The target is 1,4-dihydroxy-2-naphthoyl-CoA hydrolase from Escherichia coli.

Target sequence: MIWKRKITLEALNAMGEGNMVGFLDIRFEHIGDDTLEATMPVDSRTKQPFGLLHGGASVVLAESIGSVAGYLCTEGEQKVVGLEINANHVRSAREGRVRGVCKPLHLGSRHQVWQIEIFDEKGRLCCSSRLTTAIL

Starting nanobody, numbered sequentially along the chain: QVQLVESGGGLVQPGGSLRLSCAASGFTFSDYTMTWVRQAPGKGPEWIAVIGPRGKIARTDSTKGRFTISRDNAKNTLYLQMTSLKPEDTALYYCAKPDSWFQFSIYRGPGTQVTVSS

Backbone model:
Amino acid sequence: MIWKRKITLEALNAMGEGNMVGFLDIRFEHIGDDTLEATMPVDSRTKQPFGLLHGGASVVLAESIGSVAGYLCTEGEQKVVGLEINANHVRSAREGRVRGVCKPLHLGSRHQVWQIEIFDEKGRLCCSSRLTTAIL
Amino acid sequence: QVQLVESGGGLVQPGGSLRLSCAASGFTFSDYTMTWVRQAPGKGPEWIAVIGPRGKIARTDSTKGRFTISRDNAKNTLYLQMTSLKPEDTALYYCAKPDSWFQFSIYRGPGTQVTVSS
């Protein structure tokens, strides 16, 4: 178990009230021993002009999961800030909800690297993302 | 500058009650999700209750039904009503607000000590 801070899914989701996380209806749904999962709808809030999930919305989902995961791996008054995120969009989605699964690639004392993979409801990979965070 | 100042802690017998307060200043209190966190000696911090700007509440399982978070936006004050206190509730209790820069960093106060013993 990699988490140094204890929080519930209910508390994570309450933190989304009144901000982008809540506006896009991002829902944290699973905290595993080394994983964090959240979903996001594919609808008018997240679609690009031609009716498919916006690649940028996928990046918002990835950044949100990865930043929470990164902070849960810190302690005391440490903060986590995003430095860089990249994503490869490999399959479109047009309906339902997509699921992001976040796992650590590197948990250093000053930097972390998170992998976030986003799947459609059929379990097919839509987006592969890496988030680099700095610990302050 | 953000300031959070907790009060209302103390020594209480098992089964007792306390009401913690957190006075907030230096930011628009009504815009932010606020949290209560506790830290017992030798343990990591534990989020025990969360309340959003419009009143959405979440609680940890260990204090569910015994602790109630609330807020008064007109007074810039966050509250934690604690009842049926147990020795395992002994900890430093502090309030926290999210850092506005980029997600899940927080500002916290110095905390108020709660000690539950006979």

All structures and binding changes described here are computational predictions rather than experimental observations.

The first design, G52Y/F104W, enlarges side chains in CDR2 and CDR3 of a nanobody that has no reliably modelled position on the target. It underperforms in silico, so the starting sequence remains the incumbent, the best design so far. The variant cannot be placed reliably either, leaving no contacts to explain the result.

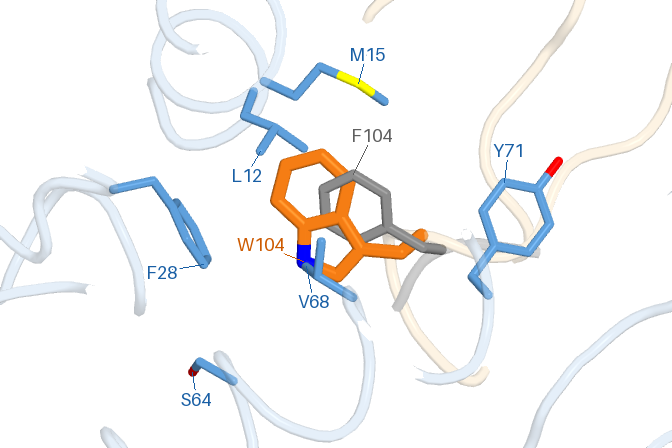
F104W near target L12, M15, F28, S64, V68 and Y71, with the old side chain gray, the new one orange and target residues blue. Here and below, any dashes link polar atoms that lie close in one sampled model; the text counts only contacts that most of the models share.

I106E puts an acid in place of a CDR3 isoleucine whose contacts are uncertain. Predicted affinity is higher, and this becomes the incumbent. The binder now adopts a defined pose, with E106 forming a salt bridge to K79 on a target strand. Pairing these opposite charges may help orient the loop.

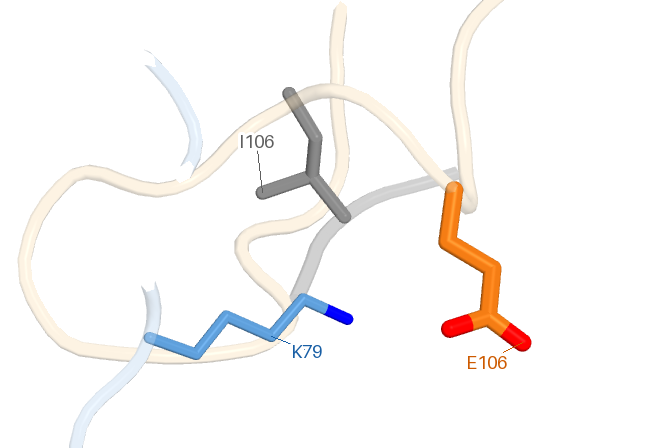
I106E beside target K79, with the old binder laid onto the new pose.

P53T replaces a CDR2 proline that rests against target loop residue E17. The substitution is predicted to be neutral and is not kept. Threonine hydrogen-bonds with E17 while binder P98 loses contact with target M15, so gains and losses may cancel.

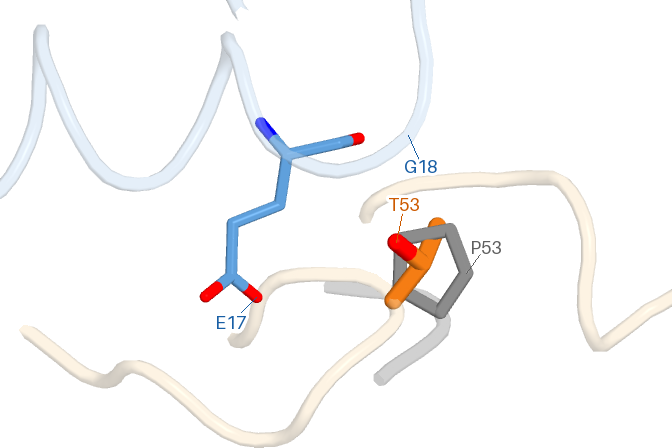
P53T with target E17 and G18.

K56S shortens a CDR2 lysine that lies along target N13, A14 and E17 and makes a backbone hydrogen bond to E17. The modelled interaction gets weaker, and lysine stays. Serine adds a hydrogen bond to E17 but packs only against A14, suggesting that the bond cannot replace lysine's reach and positive charge.

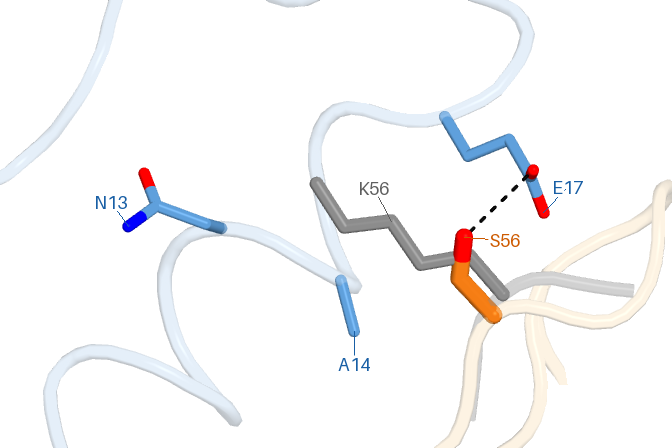
K56S with target N13, A14 and E17.

Next door, I57Y changes a residue that only grazes target E10 and A14. Predicted affinity is about the same, and the incumbent stands. Tyrosine merely brushes A14, as might be expected at the interface edge. The bridge from binder E106 to target K79 also disappears, a hint that it is not indispensable.

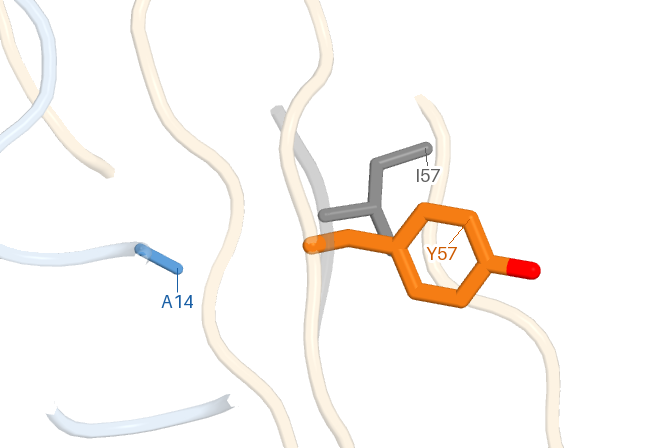
I57Y beside target A14.

In CDR3, F102M alters a ring nestled among target I7, A11, M15 and Y71. It is predicted to be strongly deleterious and is discarded. The binder no longer has a dependable pose. Methionine is hydrophobic too, but may be too flexible to anchor this patch.

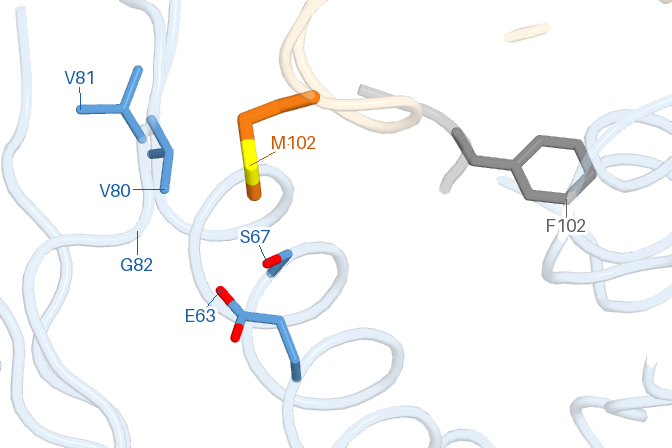
F102M near target E63, S67, V80, V81 and G82, with the old binder laid onto the new pose.

G52R adds a long, positive side chain where a CDR2 glycine lightly touches target E17. Predicted affinity is far lower, so glycine remains. The pose becomes uncertain; despite the acid nearby, the position probably lacks room for arginine or needs glycine's backbone freedom.

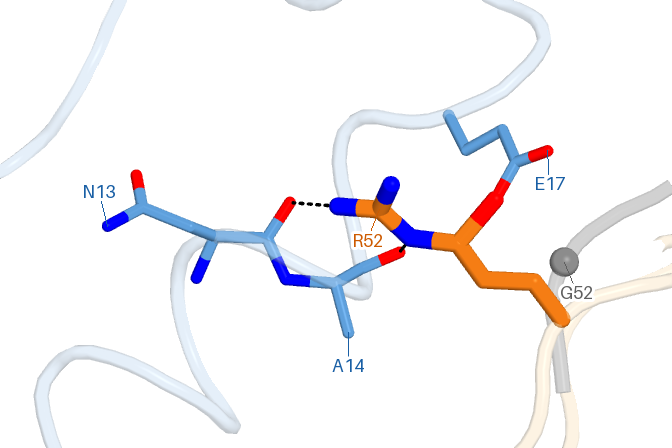
G52R with target N13, A14 and E17.

T33A trims a CDR1 threonine that skims target A14, M15 and E17. This is expected to reduce affinity and is not adopted. Reliable placement is lost, which such faint contacts do not readily explain.

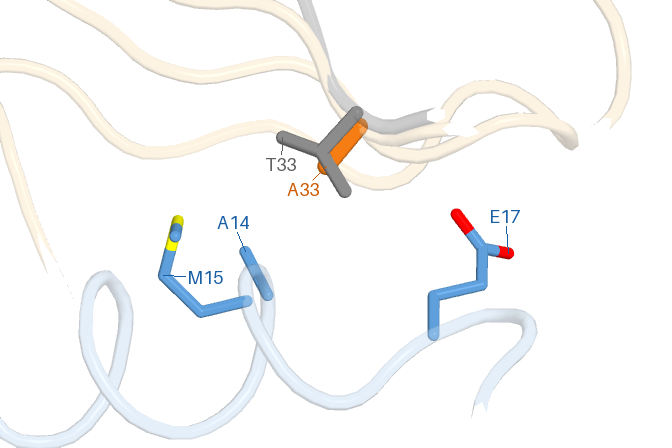
T33A with target A14, M15 and E17.

A58G/S100G removes two small side chains: A58 in CDR2 sits against target E10 and A11, while S100 in CDR3 brushes target M15 and V80. The design outperforms in silico by a wide margin and becomes the incumbent. Both glycines make only light contact, but binder R59 gains backbone hydrogen bonds to target T8 and E10 and a salt bridge to E10. Glycine may let the loops settle into better register, though neither substitution can be credited alone.

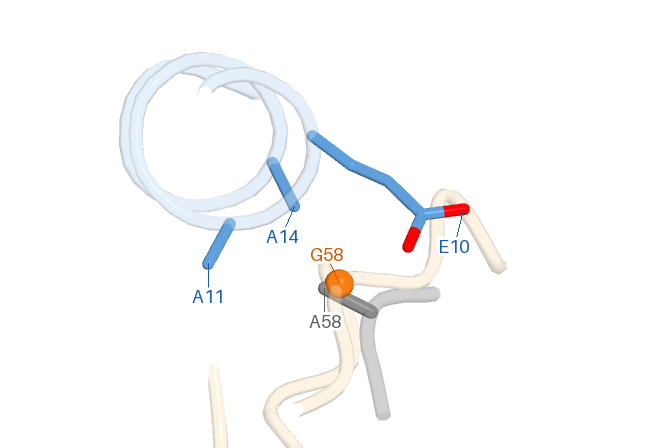
A58G with target E10, A11 and A14.

K56Y puts an aromatic ring in place of the lysine spanning target N13, A14 and E17. The modelled interaction gets much weaker, and the design is dropped. Tyrosine keeps A14 and E17 but loses N13, while binder R54 and R59 lose their salt bridges to target E17 and E10. A bulky, uncharged ring plausibly unsettles CDR2 on this acidic surface.

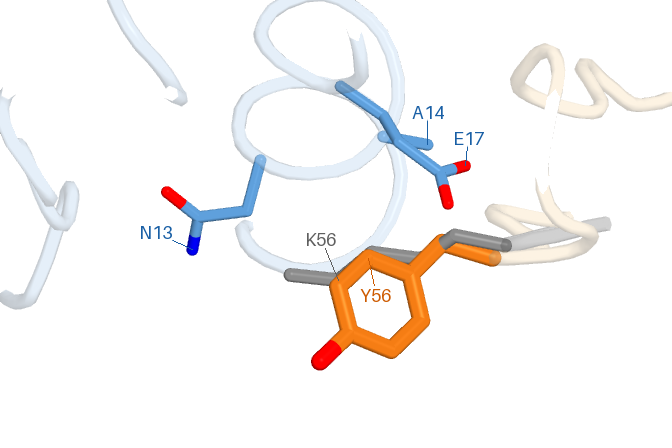
K56Y with target N13, A14 and E17.

I57T introduces a small polar residue where isoleucine skirts target E10 and A14. The predicted effect is neutral, so isoleucine is retained. Threonine makes the same faint contacts. The salt bridges of binder R54 and R59 vanish here too, so their loss alone is unlikely to explain K56Y.

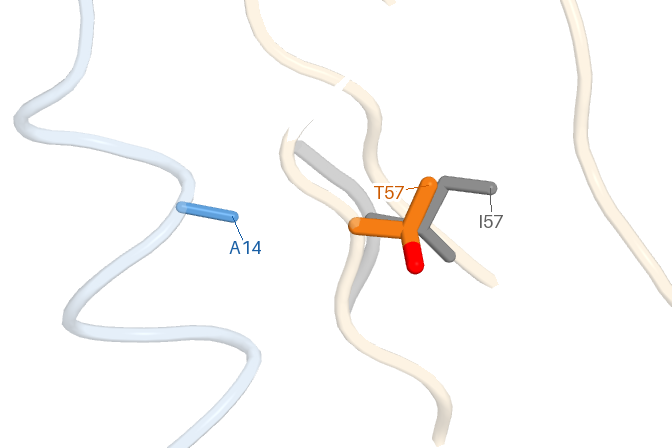
I57T beside target A14.

F102I exchanges the ring, now touching target I7, A11, L12, M15 and Y71, for a branched aliphatic chain. It underperforms in silico and is set aside. Isoleucine gains a backbone hydrogen bond to Y71 but stops packing against L12 and Y71. Branching next to the backbone may keep it from filling the pocket.

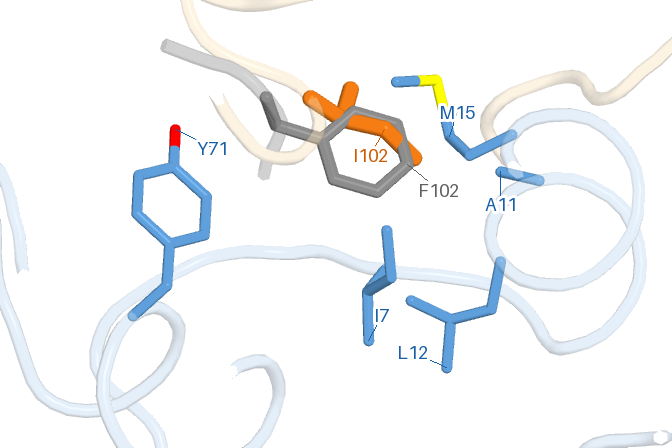
F102I with target I7, A11, L12, M15 and Y71.

F102L replaces the same ring, in the same hydrophobic pocket, with leucine. This is expected to enhance affinity, and the design becomes the incumbent. Leucine contacts target I7, L12, M15 and now L72. Binder E46 gains a salt bridge to target K6, and binder Q103 a hydrogen bond to the backbone of target E77. Because leucine and isoleucine are isomers, shape is the likely difference: leucine branches one carbon farther out.

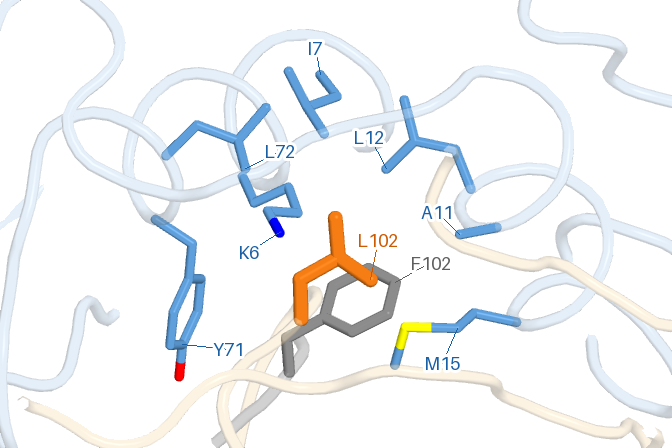
F102L with target K6, I7, A11, L12, M15, Y71 and L72.

Q103D changes a CDR3 glutamine that leans on target R5 and Y71 and hydrogen-bonds to the backbone of target E77 and Q78. Predicted affinity is lower, and glutamine stays. Aspartate keeps Y71 and forms a salt bridge with target K79, but gives up R5 and the backbone bonds. The new charge pair apparently cannot make up for a shorter side chain with no hydrogen-bond donor.

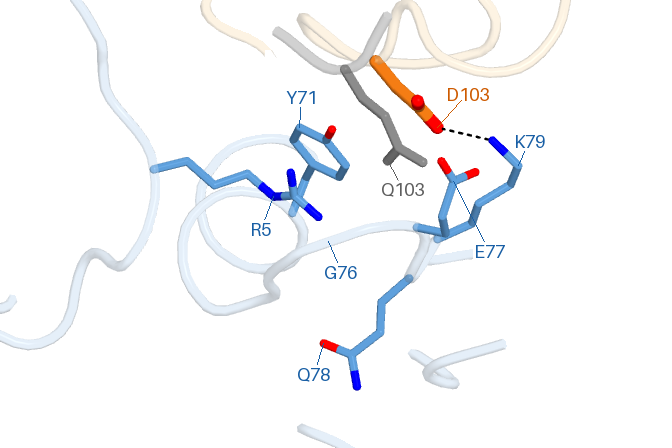
Q103D with target R5, Y71, G76, E77, Q78 and K79.

L102W places tryptophan where leucine meets target I7, L12, M15 and L72. The design underperforms badly in silico and is not kept. Tryptophan adds target A11, V68 and Y71 but loses L72, and binder E46 and W47 lose side-chain contact with target K6. The large ring may displace the surrounding interface even as it touches more of the pocket.

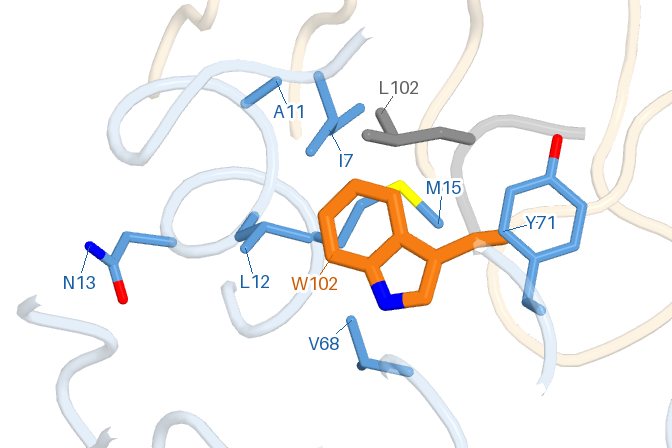
L102W with target I7, A11, L12, N13, M15, V68 and Y71.

T33A/L102F shortens a threonine now resting on target M15 and restores phenylalanine in leucine's pocket. The pair is predicted to be deleterious, leaving the incumbent in place. Alanine scarcely reaches M15, while phenylalanine regains target A11 and Y71 but loses L72. Both may contribute, since each residue is disfavored in an earlier single comparison.

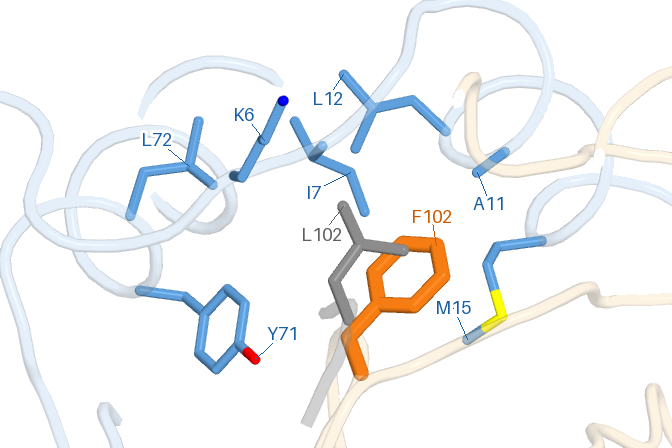
L102F with target K6, I7, A11, L12, M15, Y71 and L72.

P53N swaps the proline against target E17 for an amide. The modelled interaction is essentially unchanged, and proline remains. Asparagine makes a backbone hydrogen bond to E17; as with threonine, polar contact seems a fair trade for proline's packing.

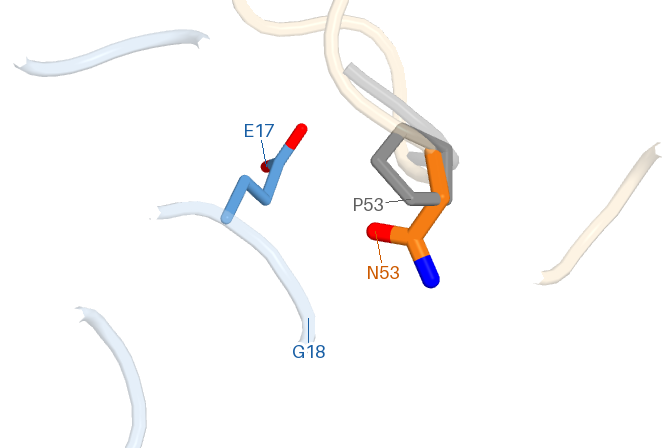
P53N with target E17 and G18.

K56N/W101V alters both the lysine along target N13, A14 and E17 and a CDR3 tryptophan lodged among target M15, V21, F28, S67, V68 and Y71. Predicted affinity is much lower, and neither substitution is kept. No trustworthy pose emerges. Valine probably leaves much of the tryptophan's space empty, but its effect cannot be separated from the loss of lysine.

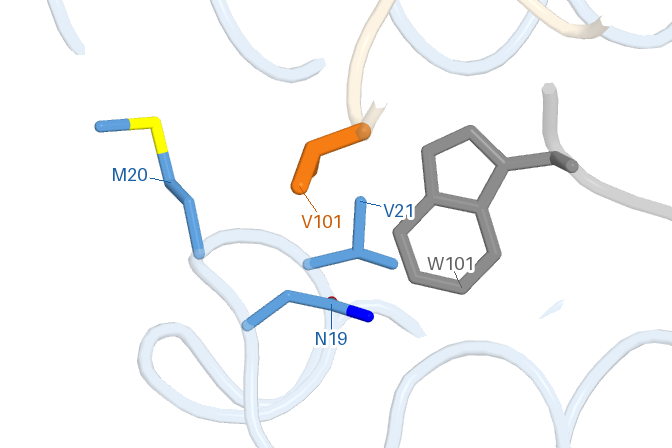
W101V near target N19, M20 and V21, with the old binder laid onto the new pose.

K56S returns on the current incumbent, where lysine still contacts target N13, A14 and E17. It is again expected to reduce affinity and is rejected. Serine hydrogen-bonds to E17 but no longer packs against N13 or E17, supporting the inference that lysine's length and charge matter in both backgrounds.

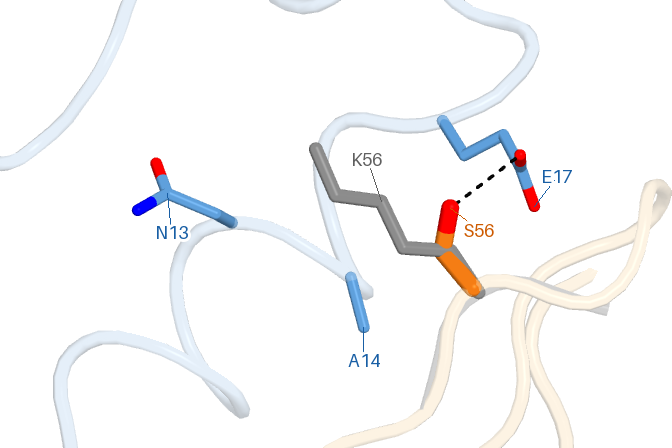
K56S beside target N13, A14 and E17.

The best design overall carries A58G/S100G/F102L/I106E. It has a confidently modelled interface and far higher predicted affinity than the start.

Final sequence: QVQLVESGGGLVQPGGSLRLSCAASGFTFSDYTMTWVRQAPGKGPEWIAVIGPRGKIGRTDSTKGRFTISRDNAKNTLYLQMTSLKPEDTALYYCAKPDGWLQFSEYRGPGTQVTVSS

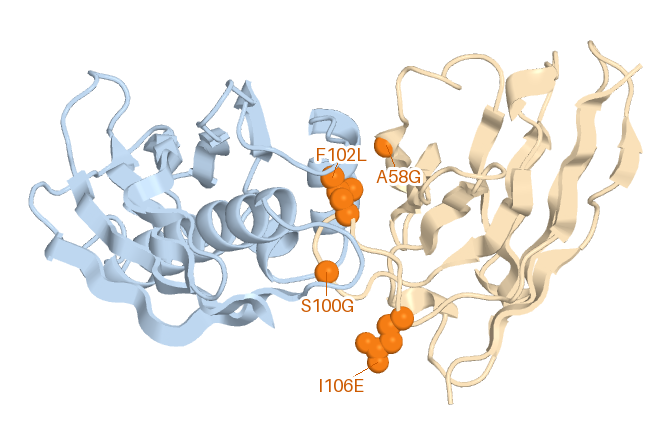
The final complex, with the target pale blue, the binder pale orange and side chains that differ from the start as orange spheres.

Against this target, the predictions favor a hydrophobic CDR3 anchor around target M15: tryptophan at binder position 101, though it is never varied alone, and leucine at 102. Shape seems to count for more than size at 102, where phenylalanine is second best and isoleucine, methionine and tryptophan are best avoided. Beside the anchor, they favor glutamine at 103 to bond with the backbone of target E77 and Q78, and glutamate at 106 facing target K79.

Along the target stretch from K6 to E17, the models favor lysine at binder position 56, threonine at 33, glycine at 52, and the glycine pair at 58 and 100. Binder R54, G55, K56 and R59 supply backbone hydrogen bonds here, while framework E46 and W47 engage target K6. Positions 53 and 57 tolerate the substitutions tried without predicted gain. The predictions argue against adding bulk at 52, replacing the lysine at 56, or shortening a well-packed side chain in exchange for a new hydrogen bond or salt bridge.